# Side-chain changes in a minibinder against a Methanobrevibacter response regulator

The starting design was a 92-residue minibinder modelled against a response regulator from Methanobrevibacter arboriphilus, possibly a single domain of that protein.

Target sequence: MSKNILIVEDDKFTGIDLKNKLESLNYKVIDIVPTGEEGINIAIEKRPDLILIDLVLKGNDSGIEVSKKY

Starting binder sequence: DEYEPLSPKEKKALEEKEKEMEKELAKRGVKLKSAEFFKLKGILALILFAELEKTGDPFVFHIILRQKGKKEVPVAEVDKNGNITFIMVPLN

In silico complex, binder last:
Amino acid sequence: MSKNILIVEDDKFTGIDLKNKLESLNYKVIDIVPTGEEGINIAIEKRPDLILIDLVLKGNDSGIEVSKKY
Amino acid sequence: DEYEPLSPKEKKALEEKEKEMEKELAKRGVKLKSAEFFKLKGILALILFAELEKTGDPFVFHIILRQKGKKEVPVAEVDKNGNITFIMVPLN
Repeated sequence: MSKNILIVEDDKFTGIDLKNKLESLNYKVIDIVPTGEEGINIAIEKRPDLILIDLVLKGNDSGIEVSKKY
Repeated sequence: DEYEPLSPKEKKALEEKEKEMEKELAKRGVKLKSAEFFKLKGILALILFAELEKTGDPFVFHIILRQKGKKEVPVAEVDKNGNITFIMVPLN
């Protein structure tokens, strides 16, 4: 059963909104970090049960694109 | 329970994320051994099976890829058997 969540989100308002909603559902958000690099560092240190990371996609499935964040 | 097929673009996106994570893990003495890619209820997910190079101790990372601009955010739970359950959390 996963309870500890690490959020990787570069938009601080979105990250805080996610944290508040997840904590209202009894998940614990152990950290919010803006980059995957920091996300990996925290994940190794604190071993969250789940990592939530943004994937930037443009358009529908036929036009899906991936943006690098680093 | 009903995993969906990955499109070529989705598979490439997951492979790129895997490579990015592998690079960062290697900097920290963690070796990526394998990865599994999933698509369930339209949500892309990735499990990284890794180990600490010095001891061989396992690291397992459960990663959910959230699409920006969606009104709902997936949250997943993984049980002891590896079963994944999604809960969609609205942002608004």

All structures and binding effects described here came from computation, not experiment.

Binder strand 3 lay alongside a target strand, with His62, Ile64 and Arg66 forming backbone hydrogen bonds to target Ile51, Ile53 and Leu55. On one side, binder helix 1 covered target Ile40 and Ile44. On the other, binder strands 4 and 5 met target Leu18, Leu22 and Leu25. Each step altered the incumbent, the best design up to that point. Changes always refer to binder residues.

## 1. p.Glu10Val

Glu10, in helix 1, only grazed target Ile64. The variant's predicted affinity was similar to the incumbent's, and it was not retained. Valine made firmer contact with that isoleucine, but binder Lys68 lost its salt bridge to target Asp54, so gain and loss may have cancelled.

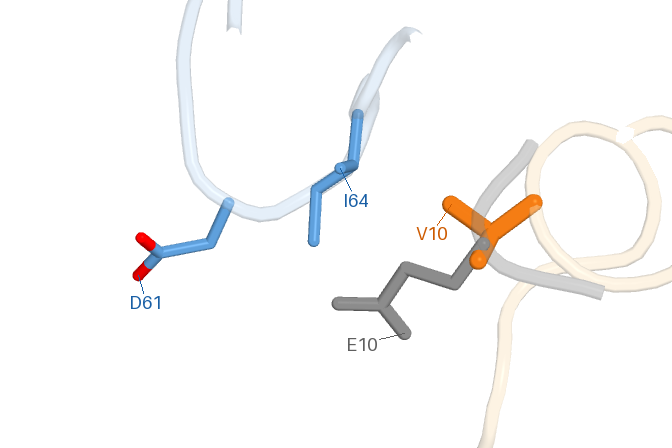
p.Glu10Val near target Asp61 and Ile64, with the old side chain in gray, the new in orange and target residues in blue. Here and below, any dashes link polar atoms that lie close in one sampled model; the description keeps to bonds found in a majority of the models.

## 2. p.Phe59Lys and p.Phe61Ala

In strand 3, Phe59 rested against target Ile44 and Arg47, and Phe61 against target Ala43 and Ile51. With both changes made, predicted binding fell sharply, and the pair was discarded. The variant could not be placed reliably on the target. Losing two aromatic rings probably uncovered a nonpolar patch, and lysine may have been repelled by target Arg47, but neither change was tested alone.

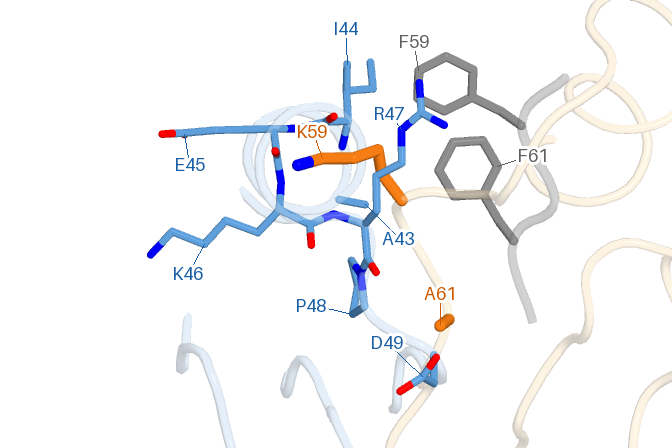
p.Phe59Lys and p.Phe61Ala laid onto the earlier pose, near target Ala43, Ile44 and Arg47.

## 3. p.Glu20Leu

Glu20, in helix 1, had marginal contact with target Lys68. For predicted binding, the change was neither a gain nor a loss, and the incumbent stood. Leucine merely brushed target Ser62, apparently burying too little surface to help, while binder Leu25 and Val75 lost contact with target Ile40 and Leu22, respectively.

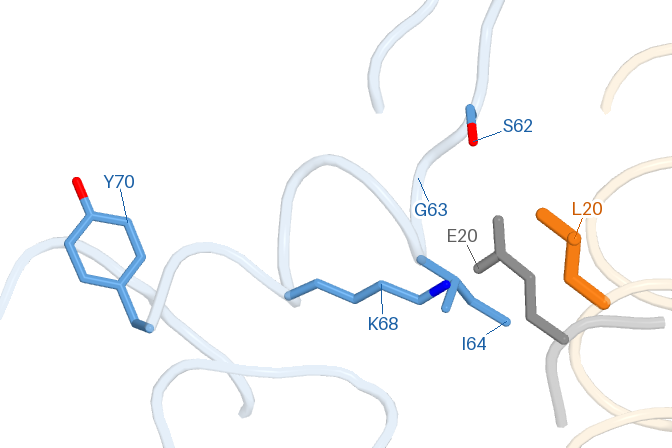
p.Glu20Leu near target Ser62, Lys68 and Tyr70.

## 4. p.Val75Ile

Val75, in strand 4, lay against target Leu22 and Tyr27. The model indicated that the change left the interface about as strong as before, so valine stayed. Isoleucine touched the same two residues, suggesting that its extra carbon was tolerated but added little.

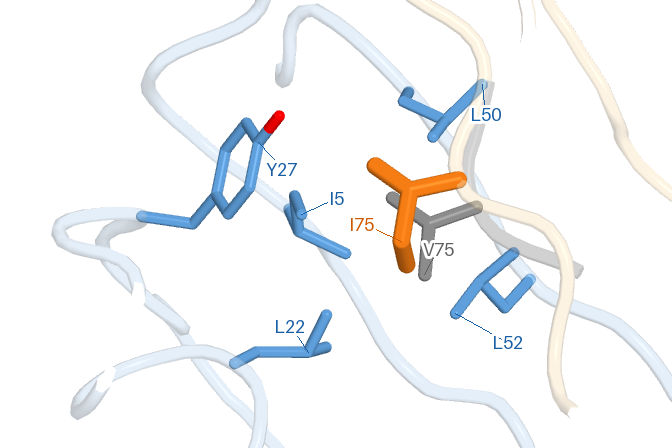
p.Val75Ile beside target Leu22 and Tyr27.

## 5. p.Glu24Leu

Glu24, in helix 1, touched target Ile40 and Glu37, placing two negative charges close together. The computed effect on binding was a large increase, and the variant became the incumbent. Leucine kept both contacts and added target Gly36. It probably helped by removing the repulsion while offering the target isoleucine a nonpolar partner.

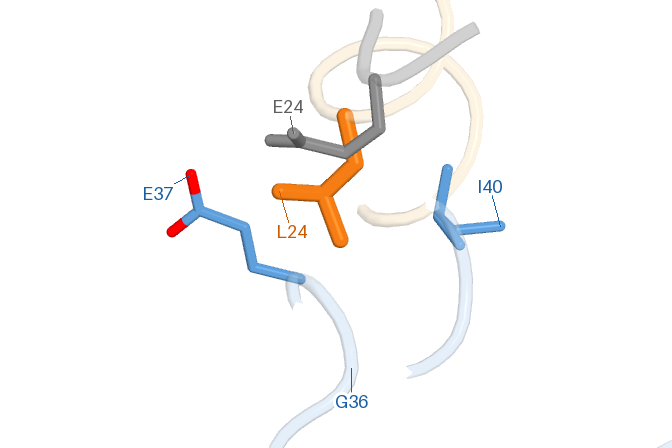
p.Glu24Leu beside target Gly36, Glu37 and Ile40.

## 6. p.Gln67Glu

Gln67, in the loop after strand 3, was in slight contact with target Leu55 and Leu57. Predicted affinity was higher than the incumbent's, and the change was carried forward. Glutamate touched the same leucines just as lightly, so the contacts did not explain the gain.

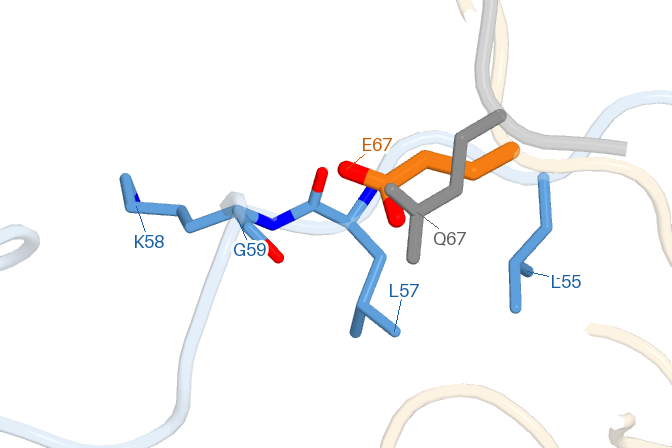
p.Gln67Glu near target Leu55, Leu57 and Lys58.

## 7. p.Phe59Leu and p.Glu77Ile

Phe59 lay against target Ile44 and Arg47, while Glu77, in strand 4, touched and hydrogen-bonded to target Tyr27. When both were replaced, modelled binding went up, and the pair entered the incumbent.

The binder settled into a different position. Leu59 met target Ala43, Arg47 and Ile51, and Ile77 touched the tyrosine without the hydrogen bond. In helix 1, Ala13 reached target Ile64, Leu24 traded target Gly36 and Glu37 for Tyr70, and Arg28 formed a salt bridge with target Glu37, although Met21 left target Ile40. The gain may have reflected this overall reseating and could not be assigned to either change.

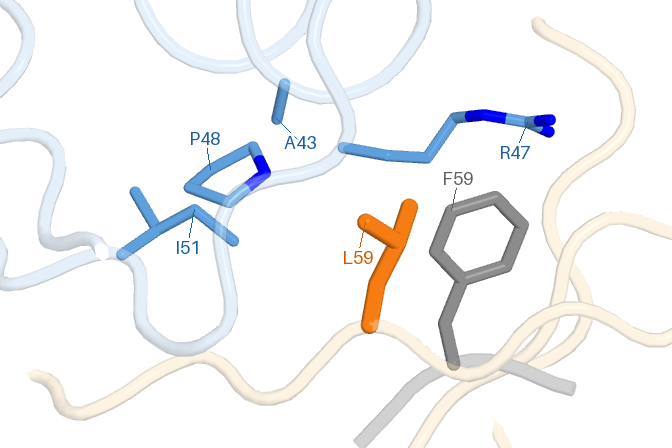
p.Phe59Leu near target Ala43, Arg47 and Ile51, with the old binder laid onto the new pose.

## 8. p.Leu24Val

Leu24 now spanned target Ile40 and Tyr70. Shortening it was about neutral for predicted binding, and leucine was kept. Valine retained only the tyrosine contact, and the salt bridge from binder Arg28 to target Glu37 disappeared. This tolerance suggested that shedding the negative charge at position 24 had mattered more than the size of its replacement.

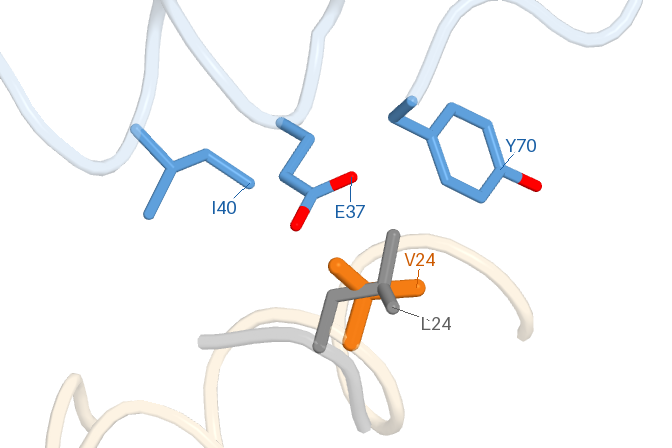
p.Leu24Val near target Glu37, Ile40 and Tyr70.

## 9. p.Asp57Met and p.Val60Ala

In strand 3, Asp57 formed a salt bridge with target Arg47, while Val60 touched target Leu50 and made a backbone hydrogen bond to target Ile51. In the model, the two changes weakened the interface, and they were dropped. Met57 still touched the arginine but could not pair with its charge. Ala60 kept the backbone bond but no longer reached the leucine. Either loss, or both, could have been responsible.

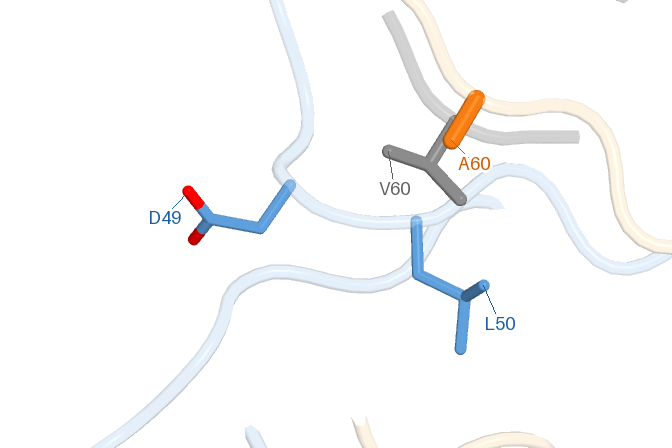
p.Val60Ala beside target Asp49 and Leu50.

## 10. p.Glu10Asp

Glu10 had no consistent partner on the target at this stage. Predicted binding showed essentially no change, and the incumbent remained. Aspartate found no partner either. Together with the valine of step 1, this suggested a permissive position at the margin of the interface.

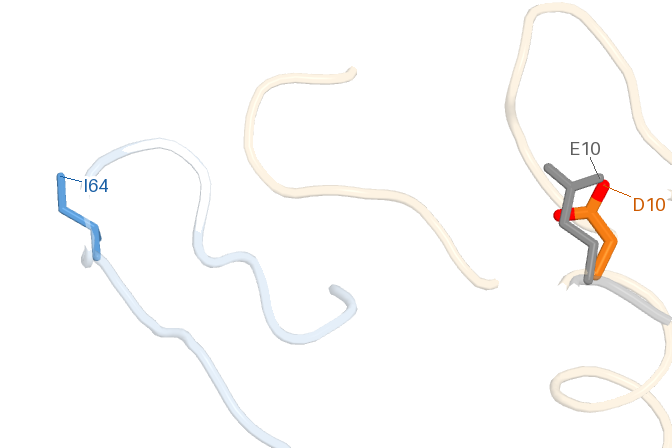
p.Glu10Asp near target Ile64.

## 11. p.Leu59Trp and p.Lys68Gln

Leu59 touched target Ala43, Arg47 and Ile51, and Lys68, in a loop, touched target Val56. The double variant had lower predicted affinity and was set aside. Trp59 exchanged target Ile51 for Ile44, while binder Val30 and Leu52 both lost target Ile44. Gln68 kept its contact and gained a backbone hydrogen bond to target Leu57. The bulky indole may have crowded its neighbors, though its effect was not isolated.

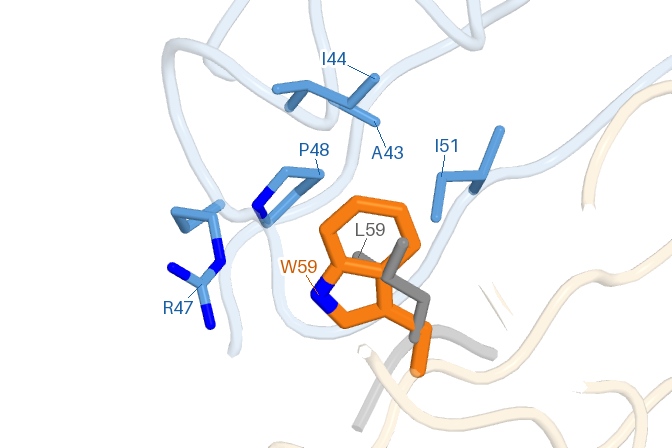
p.Leu59Trp among target Ala43, Ile44, Arg47 and Ile51.

## 12. p.Phe38Ala

Phe38, in strand 1, made no persistent contact with the target. Replacing it sent predicted binding steeply down, so phenylalanine stayed. The model found no dependable binding arrangement. Interface contacts did not account for this, but the ring may have supported the binder's own fold.

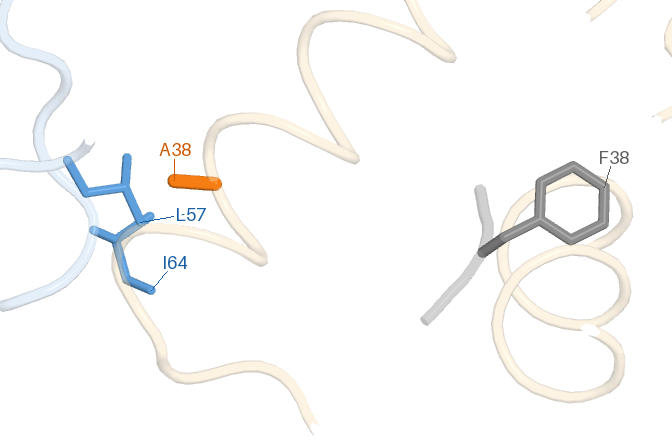
p.Phe38Ala laid onto the earlier pose, near target Leu57 and Ile64.

## 13. p.Phe61Arg

Phe61 lay against target Ile51. In terms of predicted binding, the change was a large setback, and it was rejected. Arginine only skimmed target Pro48, and the binder moved. Binder Ile64 hydrogen-bonded to target Ile51, as in the starting design, and the salt bridge from binder Asp57 to target Arg47 was lost. A positive charge probably suited neither the nonpolar patch nor the nearby target arginine.

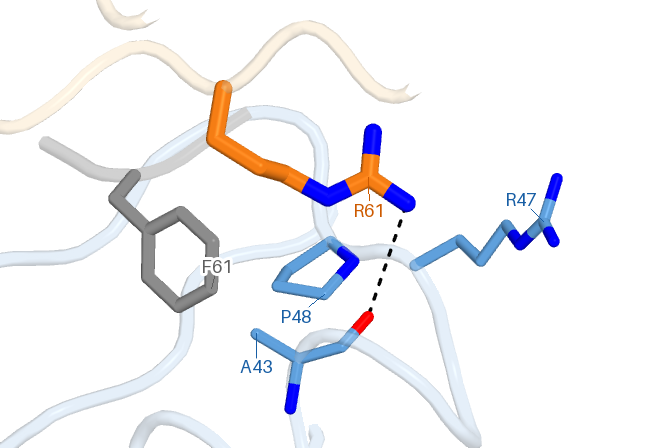
p.Phe61Arg near target Ala43, Arg47 and Pro48, with the old binder laid onto the new pose.

## 14. p.Leu65Asn

Leu65, in strand 3, rested against target Leu57. The model indicated a greatly weakened interface, and the incumbent was unchanged. No reliable placement emerged from which to read new contacts. Asparagine is polar and a poor strand former, so it may have both removed nonpolar contact and unsettled the pairing strand.

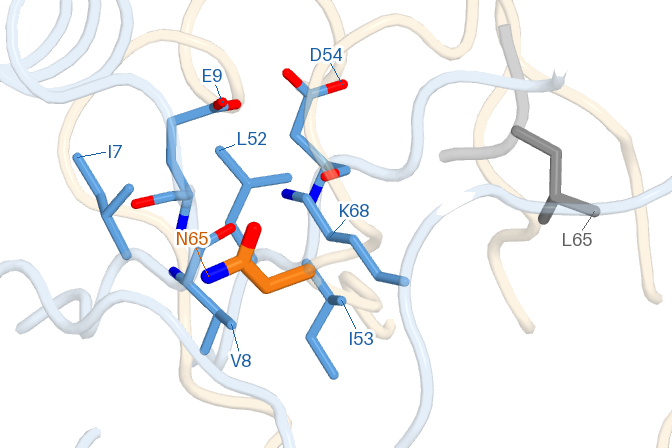
p.Leu65Asn laid onto the earlier pose, near target Leu52, Ile53 and Asp54.

## 15. p.Leu44Phe

Leu44, in strand 2, scarcely reached target Ile64. The computed difference in binding was negligible, and the change was not adopted. Phenylalanine contacted target Leu57 and Ile64, and binder Leu14 also gained the latter, while binder Arg66 lost packing against target Asp54. The added nonpolar contact evidently brought no net benefit.

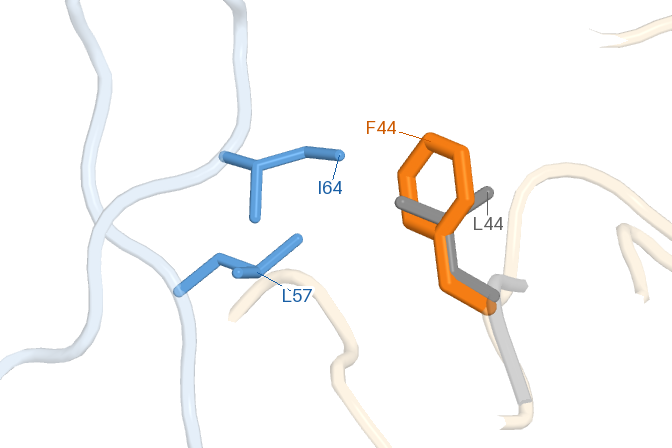
p.Leu44Phe beside target Leu57 and Ile64.

## 16. p.Lys9Glu

Lys9, in helix 1, hydrogen-bonded to the backbone of target Ser62. Predicted affinity after the charge reversal was comparable to the incumbent's, and lysine remained. Glutamate lost the bond and only grazed target Ile64. The bond was probably worth little, as is common where water can substitute.

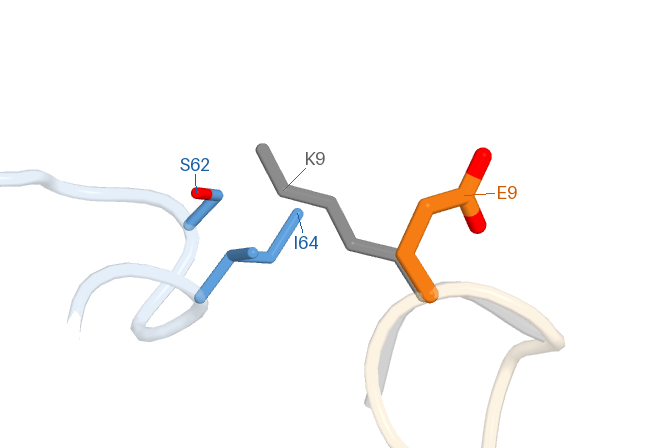
p.Lys9Glu near target Ser62 and Ile64.

## 17. p.Leu25Phe

Leu25, in helix 1, touched target Ile40. With the change made, modelled binding held about level, and the incumbent was kept. Phenylalanine met the same isoleucine, while binder Leu24 moved from target Tyr70 to Glu37 and binder Arg28 lost its salt bridge. The larger ring seemed to redistribute contacts without improving the fit.

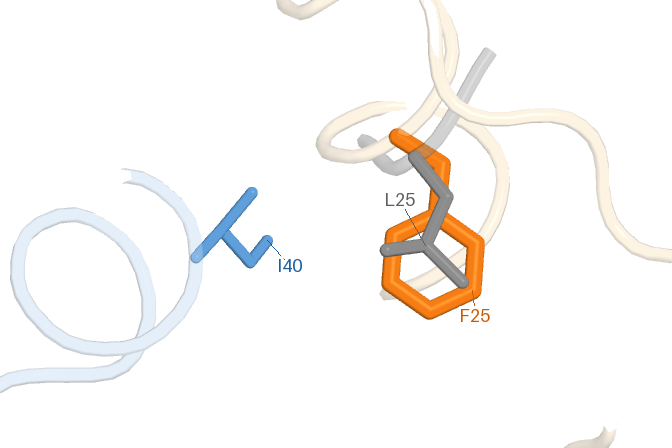
p.Leu25Phe beside target Ile40.

## 18. p.Ala13Leu

Ala13, in helix 1, touched target Ile64. For predicted binding, the change improved on the incumbent and was retained. Leucine contacted target Val66 instead. Binder Met21 regained target Ile40, binder Ile63 reached target Tyr70, and binder Lys17 gained a hydrogen bond to that tyrosine involving the backbone. The longer side chain probably seated the helix more snugly on this nonpolar surface.

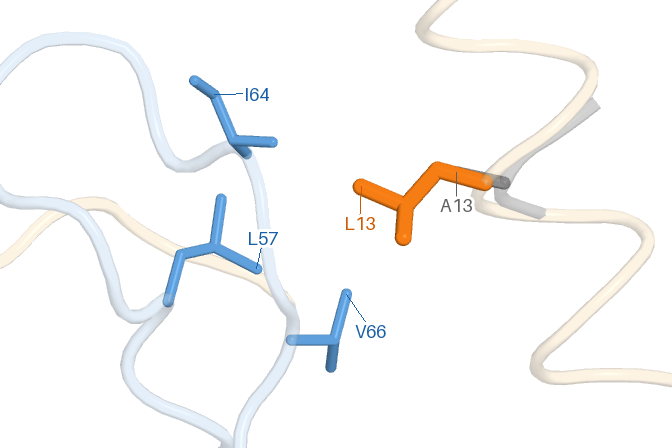
p.Ala13Leu near target Leu57, Ile64 and Val66.

## Final design and target preferences

The variant from step 18 was the best overall, carrying p.Ala13Leu, p.Glu24Leu, p.Phe59Leu, p.Gln67Glu and p.Glu77Ile. Its interface was modelled with confidence, and its predicted binding far exceeded that of the starting design.

Final binder sequence: DEYEPLSPKEKKLLEEKEKEMEKLLAKRGVKLKSAEFFKLKGILALILFAELEKTGDPLVFHIILREKGKKEVPVAIVDKNGNITFIMVPLN

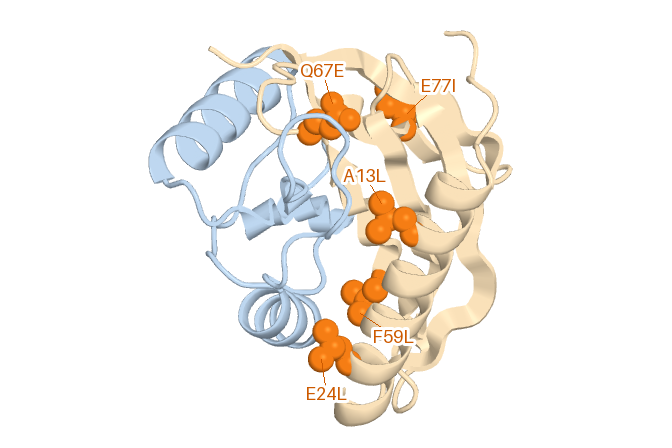
The final complex, with the target in pale blue, the binder in pale orange and side chains that differ from the start as orange spheres.

The predictions favored a binder strand paired with target Ile51 through Leu57. In the final design, the backbones of binder Val60, His62, Ile64 and Arg66 made this pairing, two residues out of register with the start. Large nonpolar side chains at binder positions 61 and 65 covered target Ile51 and Leu57. Leucine at 59 and aspartate at 57, opposite target Arg47, were also favored, though only on evidence from paired changes.

Along binder helix 1, the predictions favored leucine at 13 against target Val66, and leucine or valine at 24 near target Ile40 and Tyr70. Glutamate was preferred to glutamine at 67 for reasons that remained unclear. Binder positions 9, 10 and 20 tolerated the changes tried, and extra bulk at 25, 44 and 75 brought no predicted gain.

The features the predictions disfavored were a negative charge at binder position 24 beside target Glu37, arginine at 61, asparagine at 65, possibly tryptophan at 59, and trimming Phe38 to alanine, even though that ring had no regular contact with the target.